# Substitutions in a minibinder against a DSBA domain-containing protein

The target was a DSBA domain-containing protein from Streptomycetaceae.

Target sequence: MSIDDFSPAGVSVPAPVLHWYDFVCPFCYVGQDRSRILTARGFTVLNVPLPIHPEIPHEGIEAGPRQGPMYEFLEYEARAAGLPLNWPERLPNTLHALTAAEWVRRHEPAAFPALYAGLFEAHFVRGEDIGDPAVVEARAAACGADPDALTAAMCSPEPARDVERSAGLAARIGVTGTPAWLVGSRVVAGLSPRAEFQEFHPV

Starting minibinder: DDEAEIRAALEARGYTPVLDLPLPSPRPEDPDRSYAALIFEREADGALYILFIERRAGENRFALFRIEADGAAARR

A model of the two together, with the target as the first chain:
């Protein structure tokens, strides 16, 4: 049996979109708008973690002034996307948040969409410290994740290894930053214009 | 059950599983539908493939396609 025999005739299966993100990345926050365009067009977007700032210590760092063309661009894009944006005073280390979110995506997927959006909101709207495991785990519980199961999972190395594997795939296909999308066979790197996302069609 | 059969057939043909991406929650307009995506590496040349699985009451559908390695687009 050849590999081609696995593609059944009939109704097309929508292609998945892999989307690499980090909660600390403001372009990923705005990138929710682009992922929504793909979903509205029939794609299934699979959000997978890529830690882009491993240099941030566990306690986080103070954010510098939120001034200049990059911040003005992000403020404009967030407004155009209908996303409120209140710059937090600190940049968190997000490895725990990414690891918890990946565990929830894999084991309690019904809770994941709310947790994903909620951790971005916690950071970029409410100024909550998503570097604090207590904050992350409380938000996961509010989204319907089992708090005892999550706490237990975070004590083992397996969820962190899942994050490492996701980052490894990104590196293998040349994705070196966030946000990024793999749409069919095409990589879209960075916060590309809405128009580019509006041109994709599922098969 | 047919998922296990397809996975075994791919492994027998030299495709090694690389990443298992469990499904998001069911779509609102079709609550009985769910998905899975499995990433395989072809041993012969290292090419990456994704097996997309759509699960629906009593009927699974499968599509396998090659992930293109367009490094120029990926680095912008």
């Amino acid at each position: 049996m050849s590999i081609d025999d696995f593609s059944p005739a009939g109704v097309s299966v929508p292609a998945p979109v892999l989307h690499w993100y980090d909660f600390v990345c403001p372009f990923c926050y705005v990138g929710q708008d682009r992922s929504r365009i793909l979903t509205a067009r029939g794609f299934t977007v699979l959000n997978v973690p890529l830690p882009i700032h491993p240099e941030i210590p566990h306690e986080g760092i103070e954010a510098g002034p939120r001034q200049g063309p990059m911040y003005e661009f992000l403020e404009y894009e967030a407004r155009a996307a209908g996303l409120p944006l209140n710059w937090p005073e600190r940049l968190p280390n997000t490895l725990h948040a990414l690891t918890a979110a990946e565990w929830v995506r894999r084991h309690e997927p019904a809770a994941f969409p709310a947790l994903y959006a909620g951790l971005f909101e916690a950071h970029f709207v409410r100024g909550e410290d998503i570097g604090d495991p207590a904050v992350v785990e409380a938000r996961a519980a509010a989204c319907g994740a089992d708090p005892d199961a999550l706490t237990a999972a975070m004590c083992s190395p397996e969820p962190a290894r899942d994050v490492e594997r996701s980052a490894g795939l990104a590196a293998r296909i040349g994705v070196t930053g966030t946000p990024a999308w793999l749409v069919g066979s095409r990589v879209v790197a960075g916060l590309s214009p809405r128009a580019e996302f509006q041109e994709f069609h599922p098969v | 059950d047919d998922e296990a059969e397809i996975r075994a057939a791919l492994e027998a043909r030299g495709y090694t599983p690389v990443l298992d991406l469990p499904l998001p929650s069911p779509r609102p307009e079709d609550p009985d539908r769910s998905y899975a995506a499995l990433i395989f590496e072809r041993e012969a040349d290292g090419a990456l493939y994704i097996l997309f699985i759509e699960r629906r009451a009593g009927e699974n559908r499968f599509a396998l396609f090659r992930i293109e390695a367009d490094g120029a687009a990926a680095r912008r």

Every structure and outcome here is a model's prediction, not an experimental result.

## L48E + A74H

The L48E + A74H variant's affinity was estimated to be lower than that of the parent sequence, here the starting design, which was kept. Binder L48 had packed against target R172, while loop residue A74 only grazed the target. Glutamate might have paired with that arginine, but no reliable pose emerged to check this.

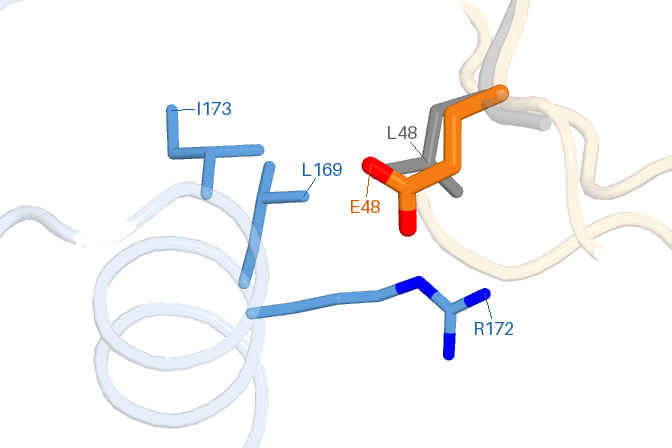
L48E on the parent's pose near target L169, R172 and I173, with the old side chain gray, the new orange and the target blue. Throughout, dashed lines are the polar contacts of just the one model drawn; some don't hold up in repeat predictions, and the text doesn't count them.

## A37R + F52Y

For A37R + F52Y, binding was expected to be weaker than the parent's. Binder F52 had rested on target V13, P14 and P16, and A37 lay near target L46. Polar groups may have suited these nonpolar surfaces poorly, though the pose was too uncertain to tell.

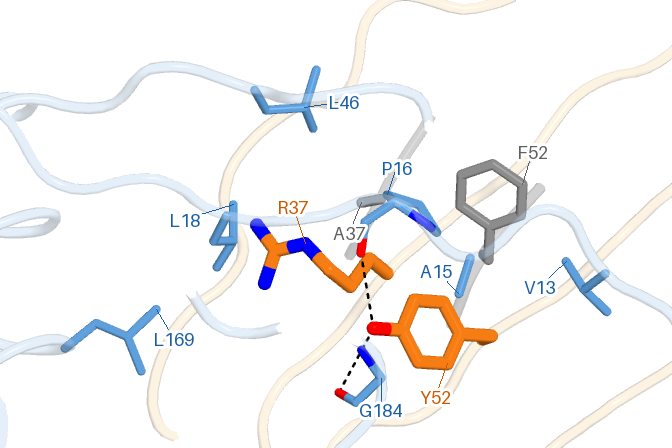
F52Y and A37R with target V13, P16 and L46.

## D20N + Y35L

The predicted outcome of D20N + Y35L was no real change in binding, so the parent stayed. Binder position 20 lost a backbone-mediated hydrogen bond to target R106, and the smaller L35 only brushed target T44, where tyrosine had packed. Neither contact appeared essential at this stage.

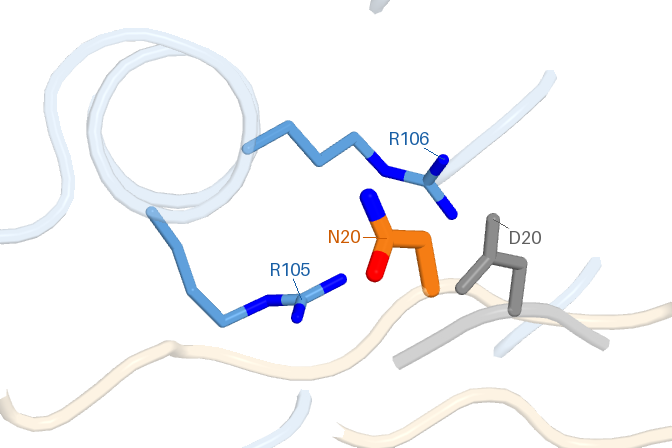
D20N beside target R105 and R106.

## A9N + P22V

Under A9N + P22V, the modelled affinity hardly moved, and neither substitution was retained. Binder V22 kept proline's backbone hydrogen bond to target R105 but not its packing on R106, while N9 just reached target F6. The binder shifted, with gains and losses elsewhere that may have cancelled.

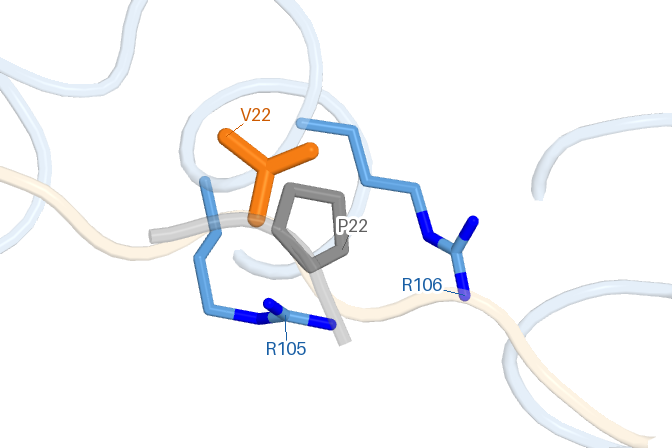
P22V beside target R105 and R106.

## I50P + L64K

When I50P + L64K was introduced, predicted binding declined, and no dependable pose was found. Binder L64 had packed on target I3, and I50 had skimmed target P16. Proline could have disrupted the binder's third strand, or lysine could have put a charge into a hydrophobic contact.

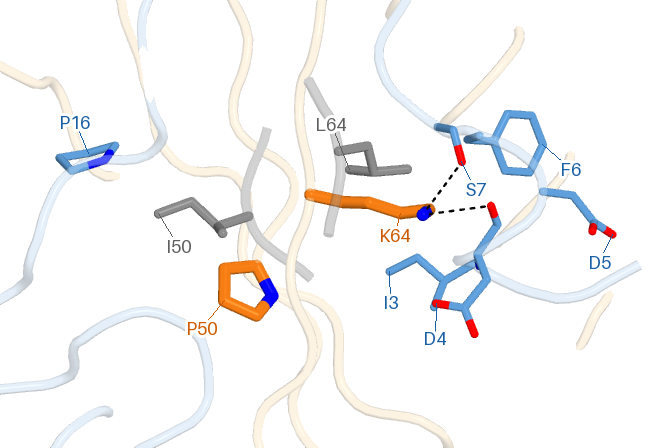
L64K and I50P with target I3, F6 and P16.

## R13E + I39F

Following R13E + I39F, the target was predicted to be bound about as well as by the parent, which was kept. Binder E13 lost arginine's slight contact with target M1 and S2. The larger F39 still packed on target L169 and also reached L18, but the pose moved and binder L21 left L18, perhaps an even exchange.

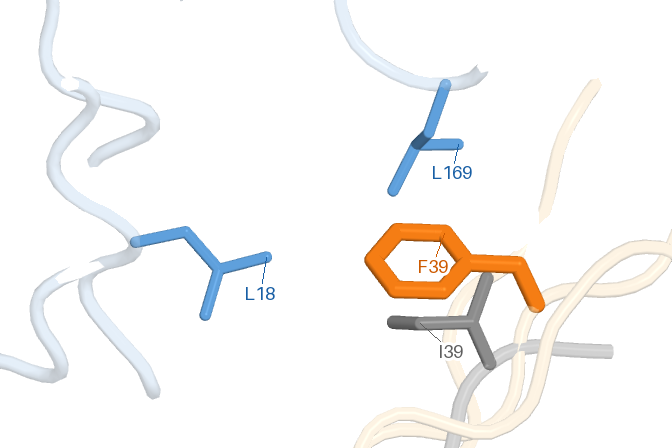
I39F with target L18 and L169.

## D20E + F52E

The D20E + F52E variant's affinity was estimated to be below the parent's, and its pose was unresolved. Binder D20 had hydrogen-bonded to target R106. Replacing F52 put a charge where a ring had covered target V13, P14 and P16, a plausible but unisolated cause.

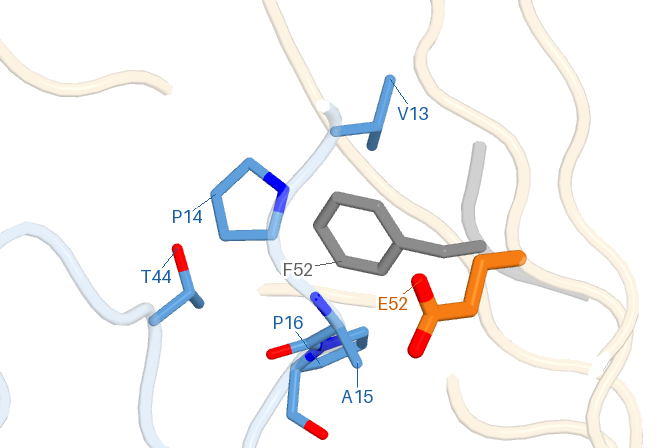
F52E with target V13, P14 and P16.

## P22Y + A63R

For P22Y + A63R, binding was expected to be much stronger, and this variant became the parent sequence. Binder Y22 packed on target R106 but gave up proline's hydrogen bond to R105. The long R63 lay against target P8, whereas alanine had touched V13.

The pose shifted: binder D20 formed a salt bridge with target R106, P24 packed on target A110, and L19 moved from target R165 to S166. This reseating may explain the gain, which could not be assigned to either substitution alone.

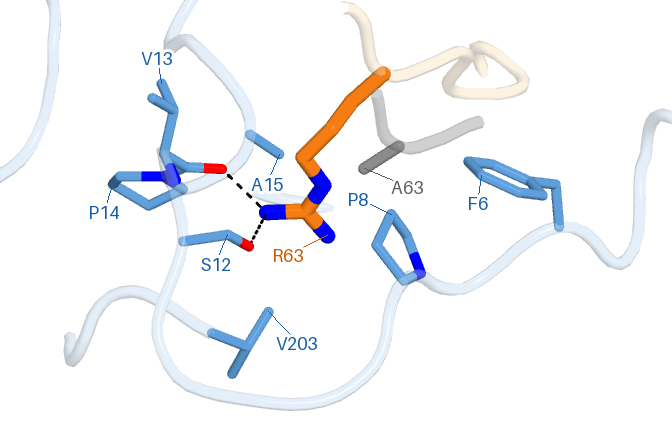
A63R with target P8 and V13.

## Y35H + E68Q

The predicted outcome of Y35H + E68Q was a large loss of binding. Binder H35 barely reached target T44, Q68 stayed as peripheral to target S185 as glutamate had been, and Y22 came off target R106. Leucine had loosened the T44 contact without evident cost in the earlier parent, so that loosening alone was an incomplete explanation.

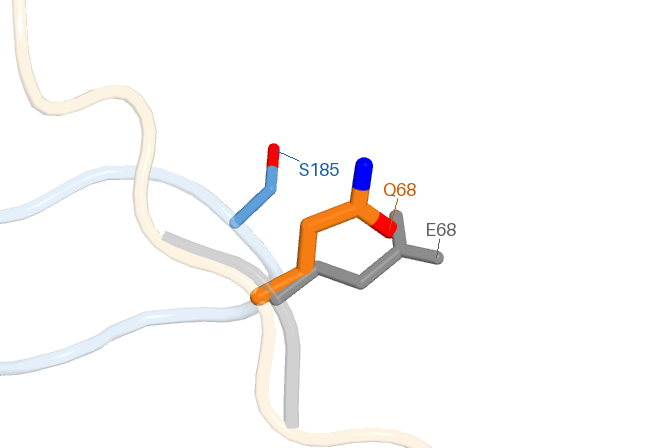
E68Q near target S185.

## F65M + A74S

Under F65M + A74S, the computed affinity stayed level, and the parent was unchanged. Binder M65 held target A15 but lost the ring's contact with P16, while position 74 still had no lasting target contact. A flexible hydrophobic side chain seemed adequate at 65.

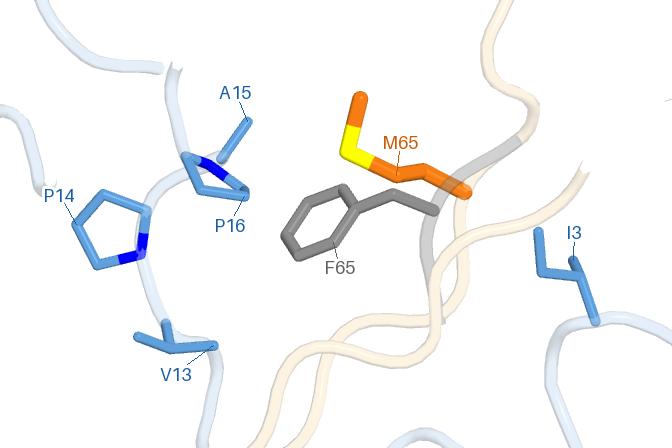
F65M with target A15 and P16.

## Y22P + G46N

When Y22P + G46N was introduced, predicted binding fell sharply. Binder P22 regained its hydrogen bond to target R105, but the pose shifted and P24 left target A110 and P113. N46 lost glycine's backbone hydrogen bond to target R172, possibly because that geometry needed glycine's flexibility. Either substitution could have been responsible.

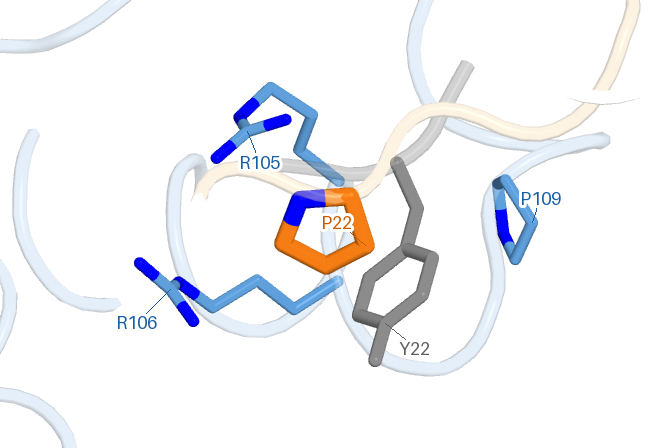
Y22P with target R105, R106 and P109.

## Y35R + F65Q

Following Y35R + F65Q, the target was predicted to be bound less well than by the parent. Binder R35 only grazed target T44, and polar Q65 no longer packed on target A15 and P16. Losing both aromatic rings may have unseated the binder, which shifted and broke the salt bridge from D20 to target R106.

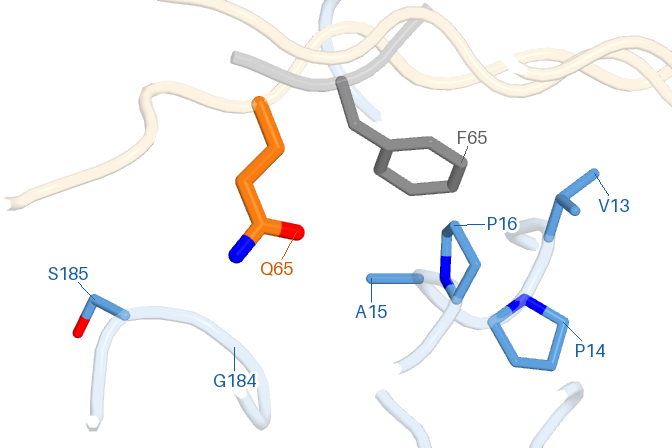
F65Q with target A15, P16, G184 and S185.

## R66Q + A74K

The R66Q + A74K variant's affinity was estimated to be close to the parent's, and it was not carried forward. Neither binder position touched the target consistently before or after, which probably explains the tolerance.

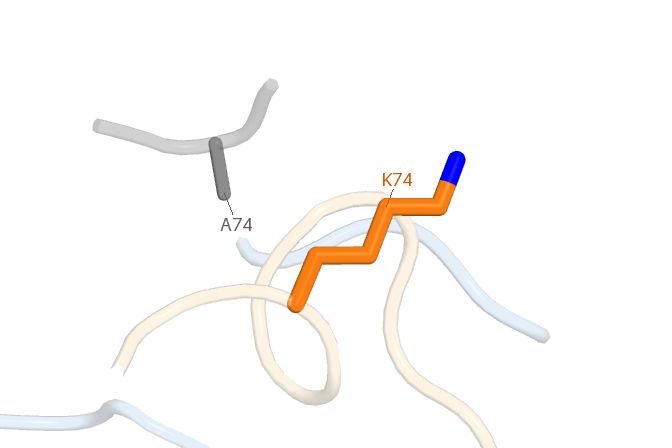
A74K, with the old binder laid onto the new pose and no target residue close enough to draw.

## L48V + Y49K

For L48V + Y49K, binding was expected to be far weaker than the parent's. The shorter binder V48 scarcely reached target R172, and K49 brushed target I3, where tyrosine had made no stable contact. The pose moved, and binder D20 lost its salt bridge to target R106. Leucine's reach may have mattered, or Y49 may have supported the fold.

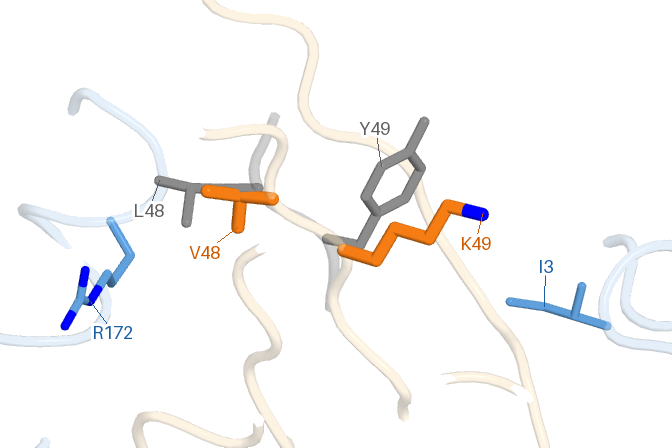
L48V and Y49K with target I3 and R172, the old binder laid onto the new pose.

## R63V + D70L

The predicted outcome of R63V + D70L was a steep drop in binding. Binder V63 packed on target V13, as alanine once had, instead of P8. L70 packed on target V187 but lost the backbone-to-backbone hydrogen bond with S185. The new hydrophobic contacts apparently did not replace the old ones.

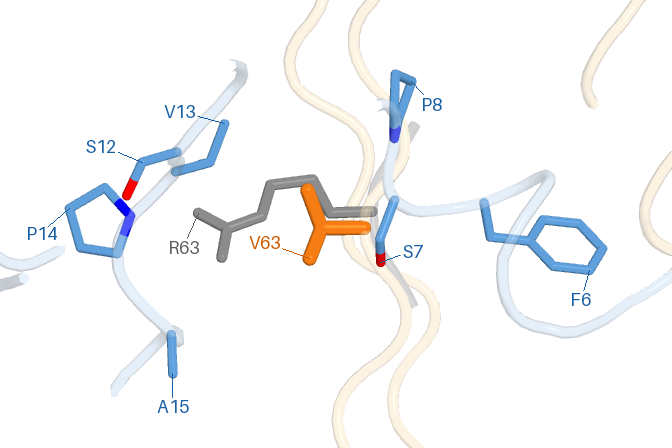
R63V with target P8 and V13.

## E41D + A69V

Under E41D + A69V, the modelled affinity moved upward, and this variant became the parent sequence. Binder D41 preserved the salt bridge to target R172 with a shorter side chain. V69 packed on target I173, which alanine had only skimmed, and the backbone of binder G71 gained a hydrogen bond to target S185. A snugger loop was a plausible cause, though D41 may have contributed.

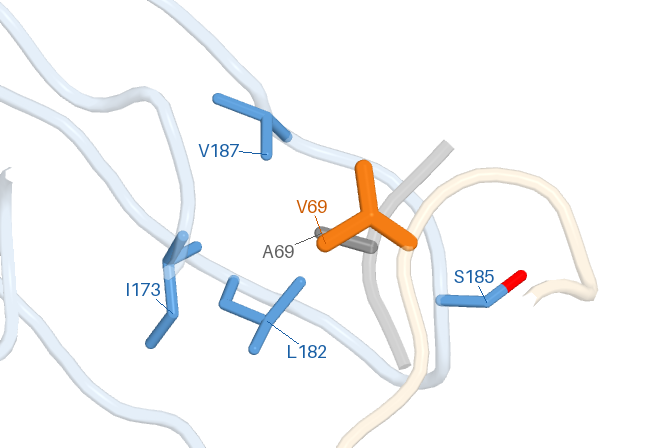
A69V with target I173, L182, S185 and V187.

## L21Q + Y22P

When L21Q + Y22P was introduced, predicted binding declined markedly. Binder Q21 kept leucine's packing on target R105, adding a hydrogen bond to it and contact with target L46. However, P22 barely touched target R106, the pose shifted, and binder D20 lost its salt bridge there. As with the earlier reversion to proline, this suggested a role for tyrosine without isolating it.

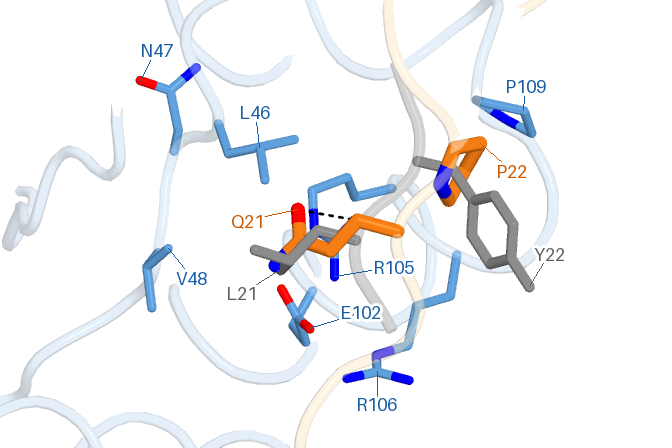
L21Q and Y22P with target L46, R105, R106 and P109.

## D20E + L21Q

Following D20E + L21Q, the target was predicted to be bound less well than by the parent. Binder E20 kept the salt bridge to target R106, and Q21 added hydrogen bonds to target R105 and the N47 backbone. Binder L19 left target S166, however, and G71 lost its bond to target S185. Those losses, or the cost of desolvating glutamine, may have outweighed the new bonds.

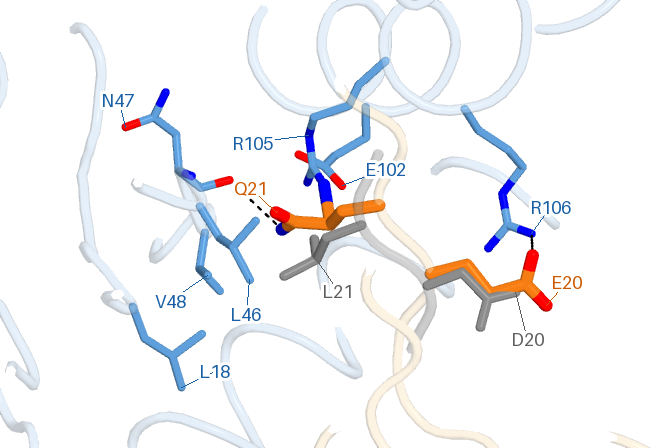
L21Q and D20E with target N47, R105 and R106.

## The final design and what the target favors

The best design carried P22Y + E41D + A63R + A69V. It was predicted to bind far better than the start, with a confidently modelled interface.

Final minibinder: DDEAEIRAALEARGYTPVLDLYLPSPRPEDPDRSYAALIFDREADGALYILFIERRAGENRFRLFRIEVDGAAARR

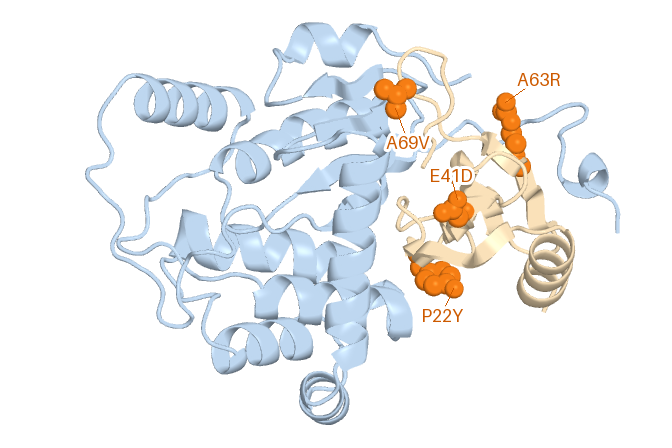
The final complex, with the target pale blue, the binder pale orange and side chains that differ from the start as orange spheres.

Substitutions came in pairs, so preferences at single positions remain inferences. Around the target's arginines, the predictions favored binder D20 and Y22 at R106 and L21 at R105, with P24 on the neighboring target P109, A110 and P113. At target R172, they favored an acid at binder 41, glycine at 46 and leucine at 48.

Elsewhere they mostly favored nonpolar packing: binder F52 on target V13 and P16, phenylalanine or methionine at 65 on target A15, L64 on target I3, isoleucine or phenylalanine at 39 on target L169, and V69 on target I173. They also favored binder Y35 against target T44, the long R63 against target P8, and backbone bonds from binder 70 and 71 to target S185. Binder 66 and 74 appeared tolerant.

The predictions disfavored variants with more polar side chains at binder 21, 52, 64 or 65, a charged or shorter one at 48, histidine or arginine at 35, or proline placed at 50 or restored at 22. Extra hydrogen bonds did not by themselves raise predicted affinity.